An arginine on a loop of dihydrofolate reductase from Verrucomicrobiota offers a binder two kinds of chemistry: a charged tip and a hydrocarbon stem. The surrounding site mixes hydrophobic and charged residues.

Target sequence: MSRLTAIVAMTPDRVIGRNGDLPWHLPEDLAFFKRTTSGHTIVMGRKTYESIGRPLPKRRNIVLTRDTAWSAPGVEVIHAPEDLESIPGLGEQVFIIGGAEIYAAFLGHLDELLVSWVFENYPGDTRFPEFEERFSQPELIETHEAFEVRRYLKPTAL

Starting minibinder, 64 residues: MTPEEELEQAIREFLQYADWAIRHKKERQKNALNESGRPSNWSQFVLGELGELVIEAYEKVKAQ

Structure prediction before any mutation:
């Protein structure tokens, strides 16, 4: 089964959005997203897909939506996180890229979480769920001027 | 597909997306739901990815 990894950037109090807008621009975080997800399967919500406007290049694009009539060219559609189990050829890793409802739906299924912790605090109306009790102590994997990337892994049984 | 056809396709996809992004900027901002902590400038990211594909296709044409 593929490793399920959520990749997300958030403030210290877990803000991931404010009415679909954000005050920060982090080119190094986008570069991290690009090199991490390129060549892999990504899963997103319909609203995230529509804000992008097409499938992300160089990736297998899956959209999770409850709308059974929705489709888009170059996108595979699922209706529940469990539907991934029925899809062949996902590769070694699948990235969950948002939005908030999609992160929440997958939280209990995740093997890994890659968090870009933005150092500055910003107000917002949308937060990533509390998650740290589900994972081992994080590993610091990158440090940048405005953020750092920490890797959280599902704890080993026993 | 020949290298020239690949280049034409890559350029077409780049230009189609650029045109879409420009024409729908207000709608994307109004309905933007970037709930991943990344800014609503996904269009810059996508154009970068598509531009790399144009460059790669162009290099194949040059290598003939």
């Amino acid at each position: 089964m593929s490793r399920l990894t959520a990749i997300v950037a958030m403030t210290p109090d877990r803000v991931i959005g404010r009415n679909g807008d954000l005050p920060w621009h982090l080119p190094e975080d986008l570069a991290f997203f690009k090199r991490t997800t390129s060549g892999h399967t990504i899963v997103m919500g319909r609203k995230t897909y529509e804000s992008i406007g097409r499938p992300l290049p160089k990736r297998r694009n899956i959209v999770l939506t409850r709308d059974t009539a929705w489709s888009a060219p170059g996108v595979e559609v699922i209706h529940a996180p469990e539907d991934l189990e029925s899809i062949p050829g996902l590769g070694e890793q699948v990235f969950i890229i948002g939005g908030a409802e999609i992160y929440a739906a997958f939280l209990g299924h995740l093997d890994e979480l890659l968090v870009s912790w933005v150092f500055e605090n910003y107000p917002g109306d949308t937060r990533f769920p509390e998650f740290e009790e589900r994972f081992s102590q994080p590993e610091l994997i990158e440090t940048h001027e405005a953020f750092e990337v920490r890797r959280y892994l599902k704890p080993t049984a026993l | 597909m020949t290298p020239e056809e690949e280049l034409e396709q890559a350029i077409r996809e780049f230009l189609q997306y650029a045109d879409w992004a420009i024409r729908h900027k207000k709608e994307r901002q109004k309905n933007a739901l970037n709930e991943s902590g990344r800014p609503s400038n996904w269009s810059q990211f996508v154009l970068g990815e598509l531009g790399e594909l144009v460059i790669e296709a162009y290099e194949k044409v040059k290598a003939q």

All structures and binding effects here come from computation, not experiment. Each mutant is built from and compared with the reference, the best design so far. Residues belong to the binder unless marked as the target's.

What do you predict G37Y+L50E does to target engagement?

Prediction: Probably weakens it. Loop residue Gly37 forms backbone hydrogen bonds with target Ile16 and Trp24, whereas tyrosine finds no lasting contact. On helix 2, Glu50 gains a salt bridge to target Arg54 but loses leucine's contact with target Pro57. The binder shifts, and neither substitution can be blamed alone.

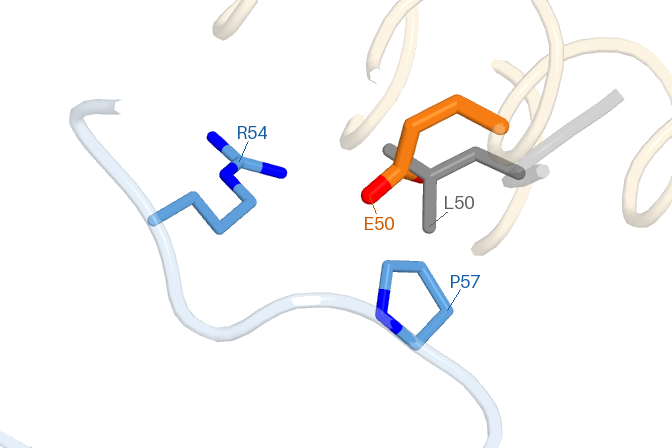
L50E with target Arg54 and Pro57; close-ups show the old side chain gray, the new orange and target residues blue. Dashes in these pictures mark polar contacts in a single prediction; the description keeps to bonds found in a majority of the models.

What's the binding verdict on A32S+L53M?

Prediction: Indifferent, with no real change. Loop position 32 stays marginal, and on helix 2 methionine rests against target Lys58 as leucine does. Either hydrophobic side chain seems to suit the lysine's stem.

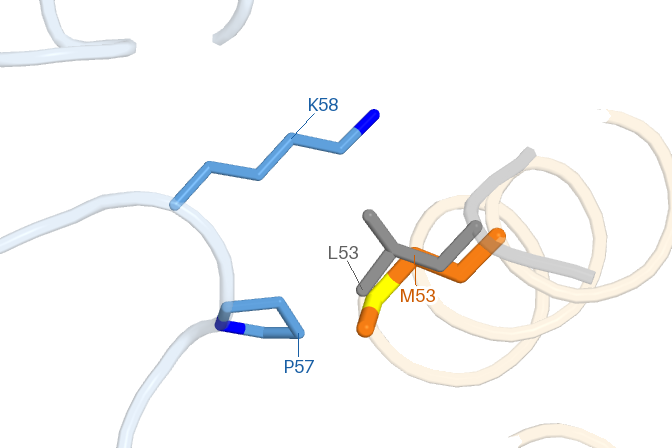
L53M with target Pro57 and Lys58.

If H24R+Q29R were made, would you call the result a stronger or weaker binder?

Prediction: Stronger, and this becomes the reference. On helix 1, Arg24 only grazes target Glu50 and Ser51, while Arg29, like both old residues, has no steady partner. The binder shifts: Tyr17 meets target Gly53, Arg28 and Asn41 gain hydrogen bonds to target Asn19 and Asp21 respectively, and Glu35 leaves target Gly99 and Ala100. The benefit may therefore be indirect.

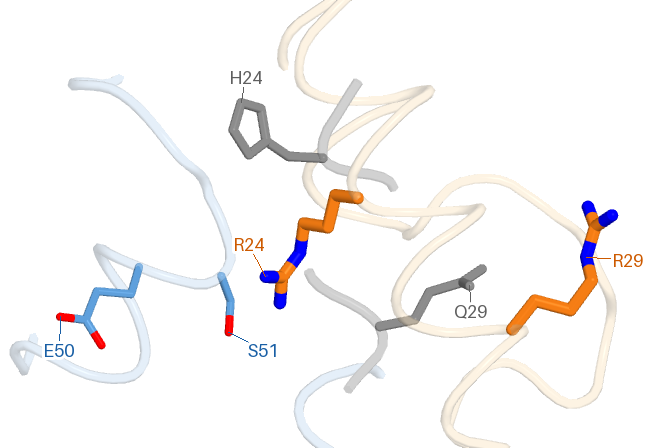
H24R+Q29R with target Glu50 and Ser51.

How would Y17Q change the interaction with the target?

Prediction: It would weaken it greatly. On helix 1, glutamine preserves tyrosine's hydrogen bond to the backbone of target Ile52 and its contact with target Arg54, but loses target Gly53. Several helix 2 contacts also disappear. The broad aromatic ring apparently supplies something that a hydrogen bond alone cannot.

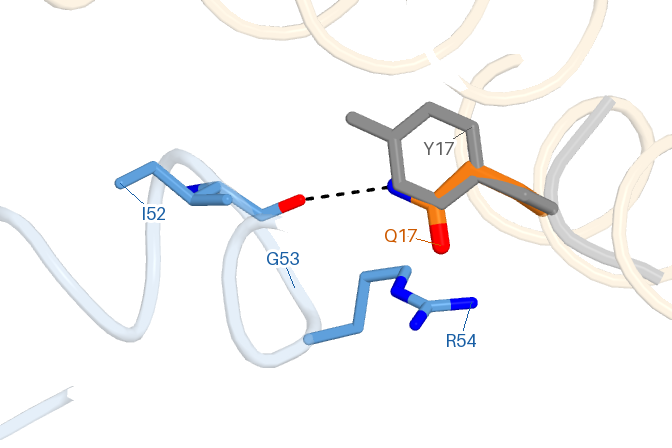
Y17Q with target Ile52, Gly53 and Arg54.

Might the W20V+N41W mutant be expected to bind more poorly?

Prediction: No; binding should be similar. On helix 1, valine gives up Trp20's packing against target Ile52 and Gly53. On helix 2, Trp41 trades some of asparagine's hydrogen bonds for contact with target Leu30 and Phe33. A loss and a gain may cancel.

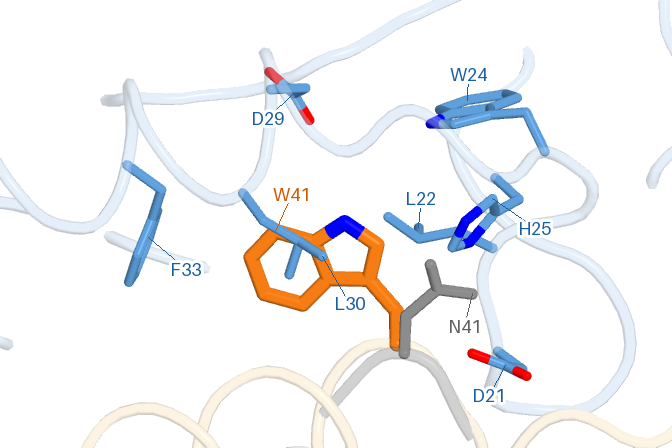
N41W with target Asp21, Leu22, Trp24, Leu30 and Phe33.

What consequence do you predict for engagement after E35D+F45R?

Prediction: Probably weaker engagement. The shorter Asp35 loses the loop's salt bridge to target Arg18. Phe45, on helix 2, nestles among target Leu30, Phe33, Lys34, Leu56 and Arg59, of which arginine retains only Leu30. A cation plausibly suits this oily, positively edged patch poorly, though either substitution could be responsible.

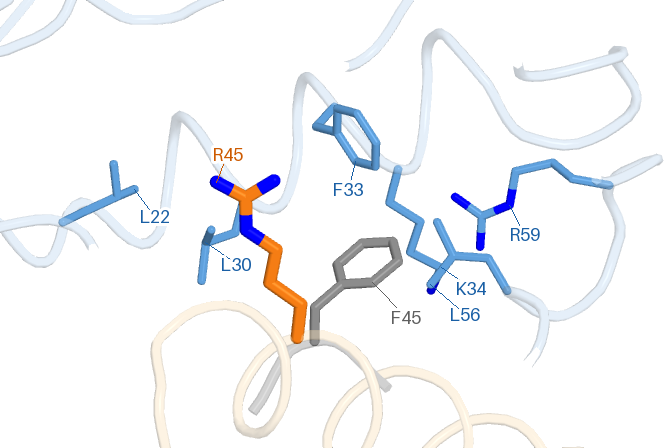
F45R with target Leu30, Phe33, Lys34, Leu56 and Arg59.

What's the binding verdict on Q44K?

Prediction: Unfavorable, with weaker binding. Both side chains merely brush target His25 from helix 2, which explains little. Elsewhere, Arg28 and Asn41 lose their hydrogen bonds to target Asn19 and Asp21, suggesting an indirect cost.

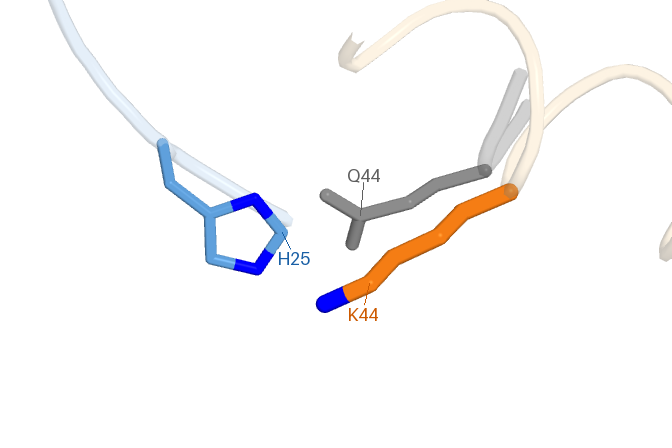
Q44K with target His25.

Would R24H+A32G make a stronger or weaker binder?

Prediction: Weaker. His24 loses arginine's light contact with target Glu50 and Ser51, while Gly32 skims target Gly20 and Asp21 as well as Asn19. The binder shifts, surrendering the contacts gained elsewhere with H24R+Q29R. This reversal points toward position 24, although glycine's flexibility may contribute.

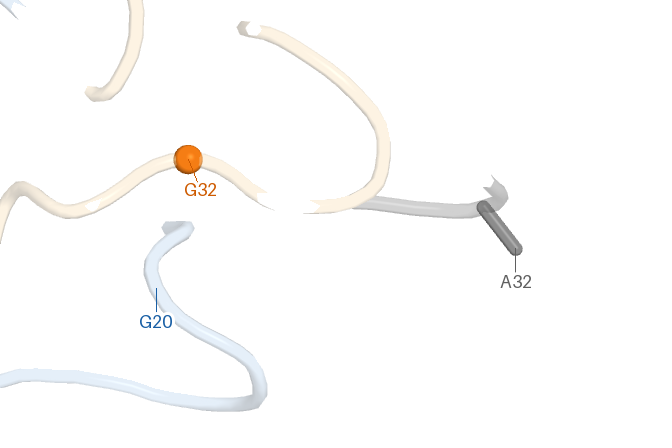
A32G with target Gly20, the old binder laid onto the new pose.

How would N41Y+E52W change the interaction?

Prediction: It would weaken it. Tyr41 reaches target Asp29 and Leu30 but drops asparagine's side-chain hydrogen bonds to target Asp21 and Trp24. Farther along helix 2, Glu52 forms salt bridges with target Lys34 and Lys58, which neutral tryptophan cannot replace. Lost charge pairing is a plausible cause, but is not isolated.

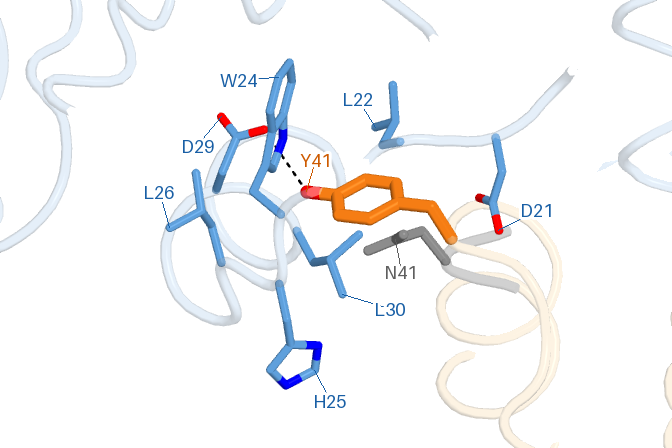
N41Y with target Asp21, Leu22, Trp24, Asp29 and Leu30.

Might L50M be expected to bind more poorly?

Prediction: No; binding should be similar. Methionine keeps leucine's packing against target Arg54, though not Pro57, and Glu13 loses its salt bridge to that arginine. Neither lost contact appears essential here.

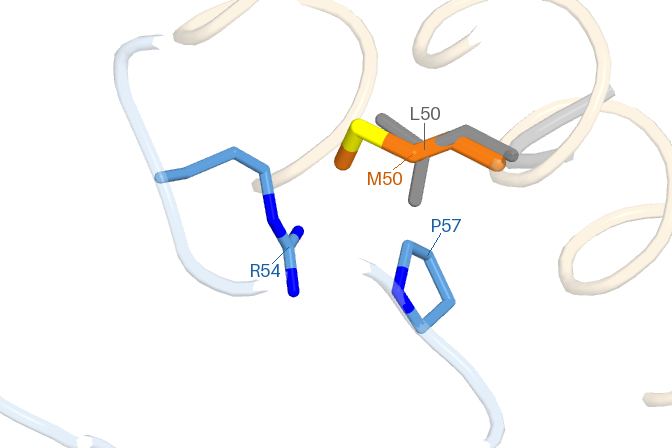
L50M with target Arg54 and Pro57.

What do you predict N41S does to engagement?

Prediction: Probably strengthens it, making this the new reference. Serine retains asparagine's contact with target Leu22 and its hydrogen bond to the backbone of target Trp24, but releases target Asp21. Arg24 and Arg28 now form salt bridges with that aspartate, so the smaller side chain may let the arginines reach it.

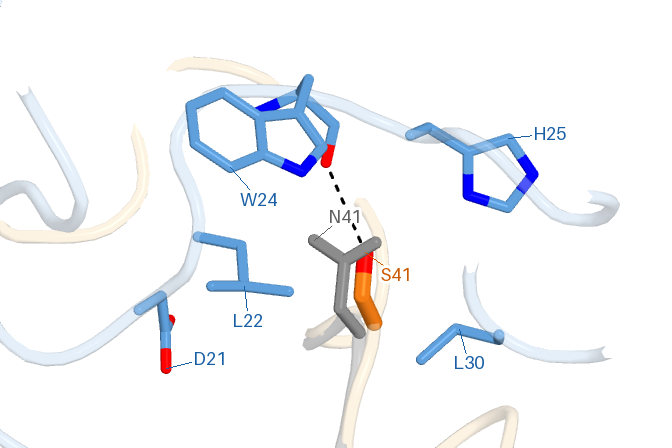
N41S with target Asp21, Leu22, Trp24 and His25.

What's the binding verdict on K25E+E35S?

Prediction: Indifferent, with little change. On helix 1, the unengaged Lys25 becomes an acid near the like-charged target Asp21, and Ser35 loses the salt bridge to target Arg18. Both seem tolerable, hinting that F45R is the costlier half of E35D+F45R.

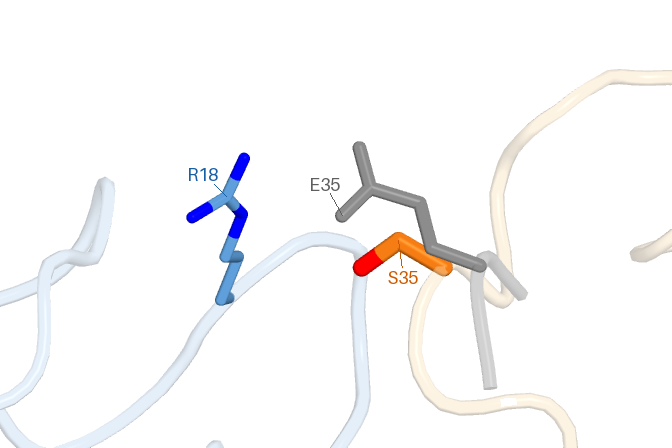
E35S with target Arg18.

If K25E+L50M were made, would the binder be stronger or weaker?

Prediction: Neither; comparable to before. Position 25 has no lasting contact with either charge. Met50 again holds target Arg54 and releases target Pro57, while Glu13's salt bridge again proves dispensable.

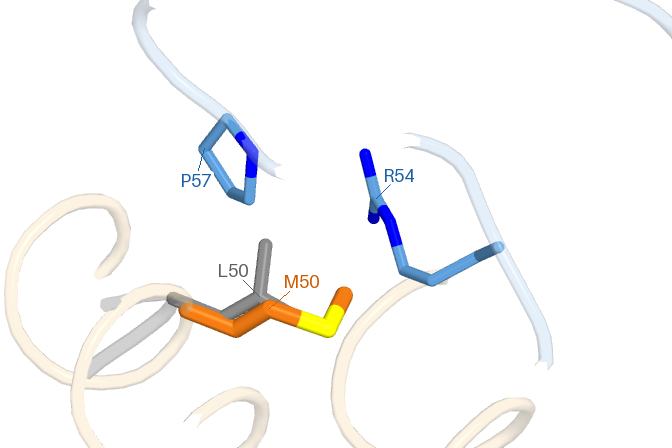
L50M, from K25E+L50M, with target Arg54 and Pro57.

How would W20L change the interaction?

Prediction: It would weaken it. Tryptophan spans target Ile52 and Gly53, whereas leucine reaches only the glycine. Tyr17 loses that glycine, and Arg24 exchanges its salt bridge for hydrogen bonds to the backbone of target Glu50 and Ser51. A large ring probably helps seat helix 1; in W20V+N41W, Trp41 may compensate for its absence.

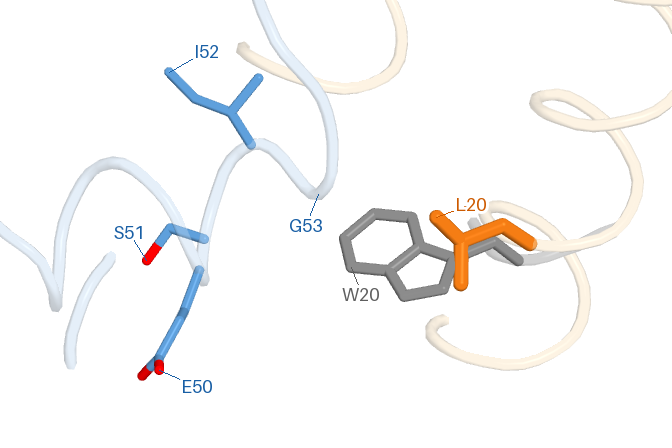
W20L with target Glu50, Ser51, Ile52 and Gly53.

Might the Q44S+E49W mutant bind more poorly?

Prediction: No; similar binding is expected. Ser44 loses only a faint contact with target His25. On helix 2, Trp49 replaces glutamate's salt bridges to target Lys34 and Arg59 with packing across target Lys34, Leu56, Pro57 and Arg59, while Phe45 loses some contacts. Added nonpolar surface may offset the lost charge pairing.

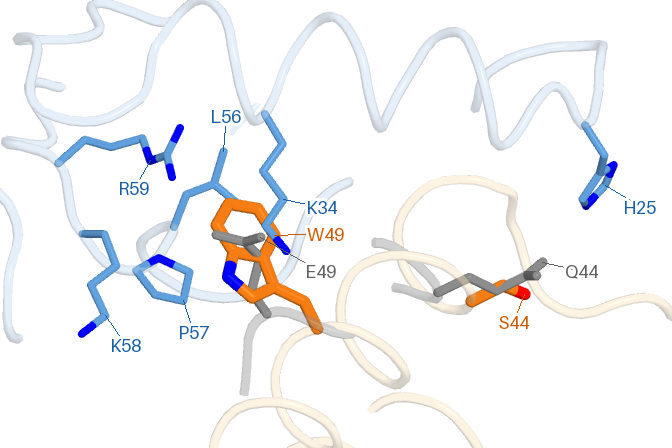
Q44S+E49W with target His25, Lys34, Leu56, Pro57 and Arg59.

What consequence do you predict for engagement after T2S+P39L?

Prediction: Probably stronger engagement, and both substitutions join the reference. Position 2 has no steady target contact before or after, and Leu39, replacing an unengaged loop proline, only grazes target His25. The contacts do not explain the gain.

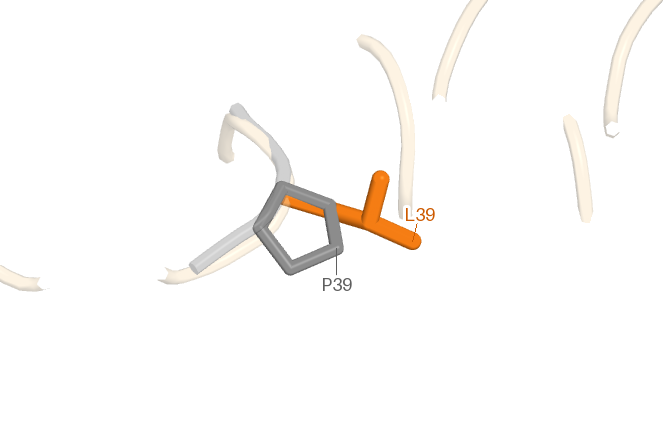
P39L, with no target residue close enough to draw.

Would R24L+W42M give a stronger or weaker binder?

Prediction: Weaker. Leu24 cannot keep the salt bridge to target Asp21, and Arg28's bridge goes too. On helix 2, Trp42 lies against target Phe33 and Ile52; methionine keeps the isoleucine but exchanges the phenylalanine for target Leu56. Lost charge, lost aromatic packing or both could be responsible.

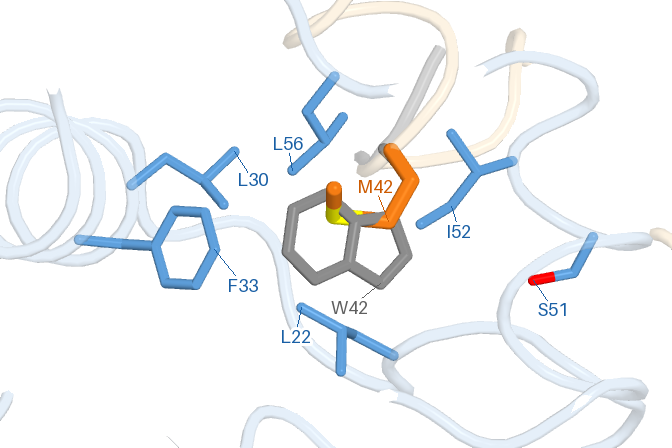
W42M with target Phe33, Ile52 and Leu56.

The best design overall carries T2S+H24R+Q29R+P39L+N41S. It is predicted to bind far better than the start, with a confidently modelled interface.

Final sequence: MSPEEELEQAIREFLQYADWAIRRKKERRKNALNESGRLSSWSQFVLGELGELVIEAYEKVKAQ

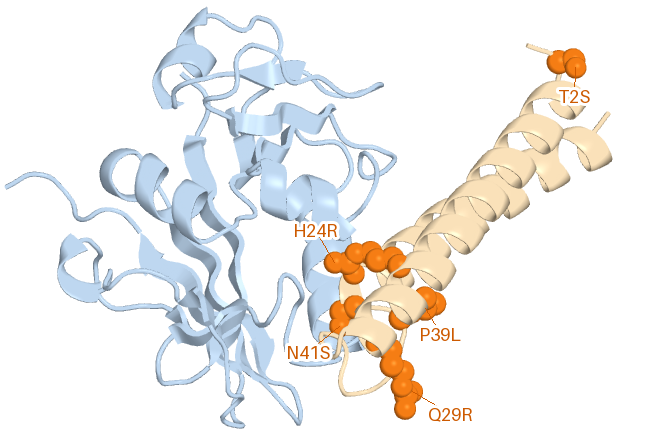
The final complex, target pale blue and binder pale orange, with side chains that differ from the start as orange spheres.

The predictions favor aromatic rings at binder positions 17 and 20, covering the target's stretch from Ile52 to Arg54; single substitutions support both, especially Tyr17. They also favor keeping Trp42 and Phe45 against the hydrophobic patch around target Phe33, although that evidence comes from paired substitutions.

Around this core, they favor a small polar serine at 41, arginines at 24 and 28 facing target Asp21, and probably an acid at 52 between target Lys34 and Lys58. Positions 50 and 53 accept leucine or methionine, and 49 tolerates glutamate or tryptophan. Ser2 and Leu39 are favored as a pair, for reasons that remain unclear. Avoid stripping away the aromatic rings or placing lysine at 44, and be wary of arginine at 45 or of losing the positive charge at 24.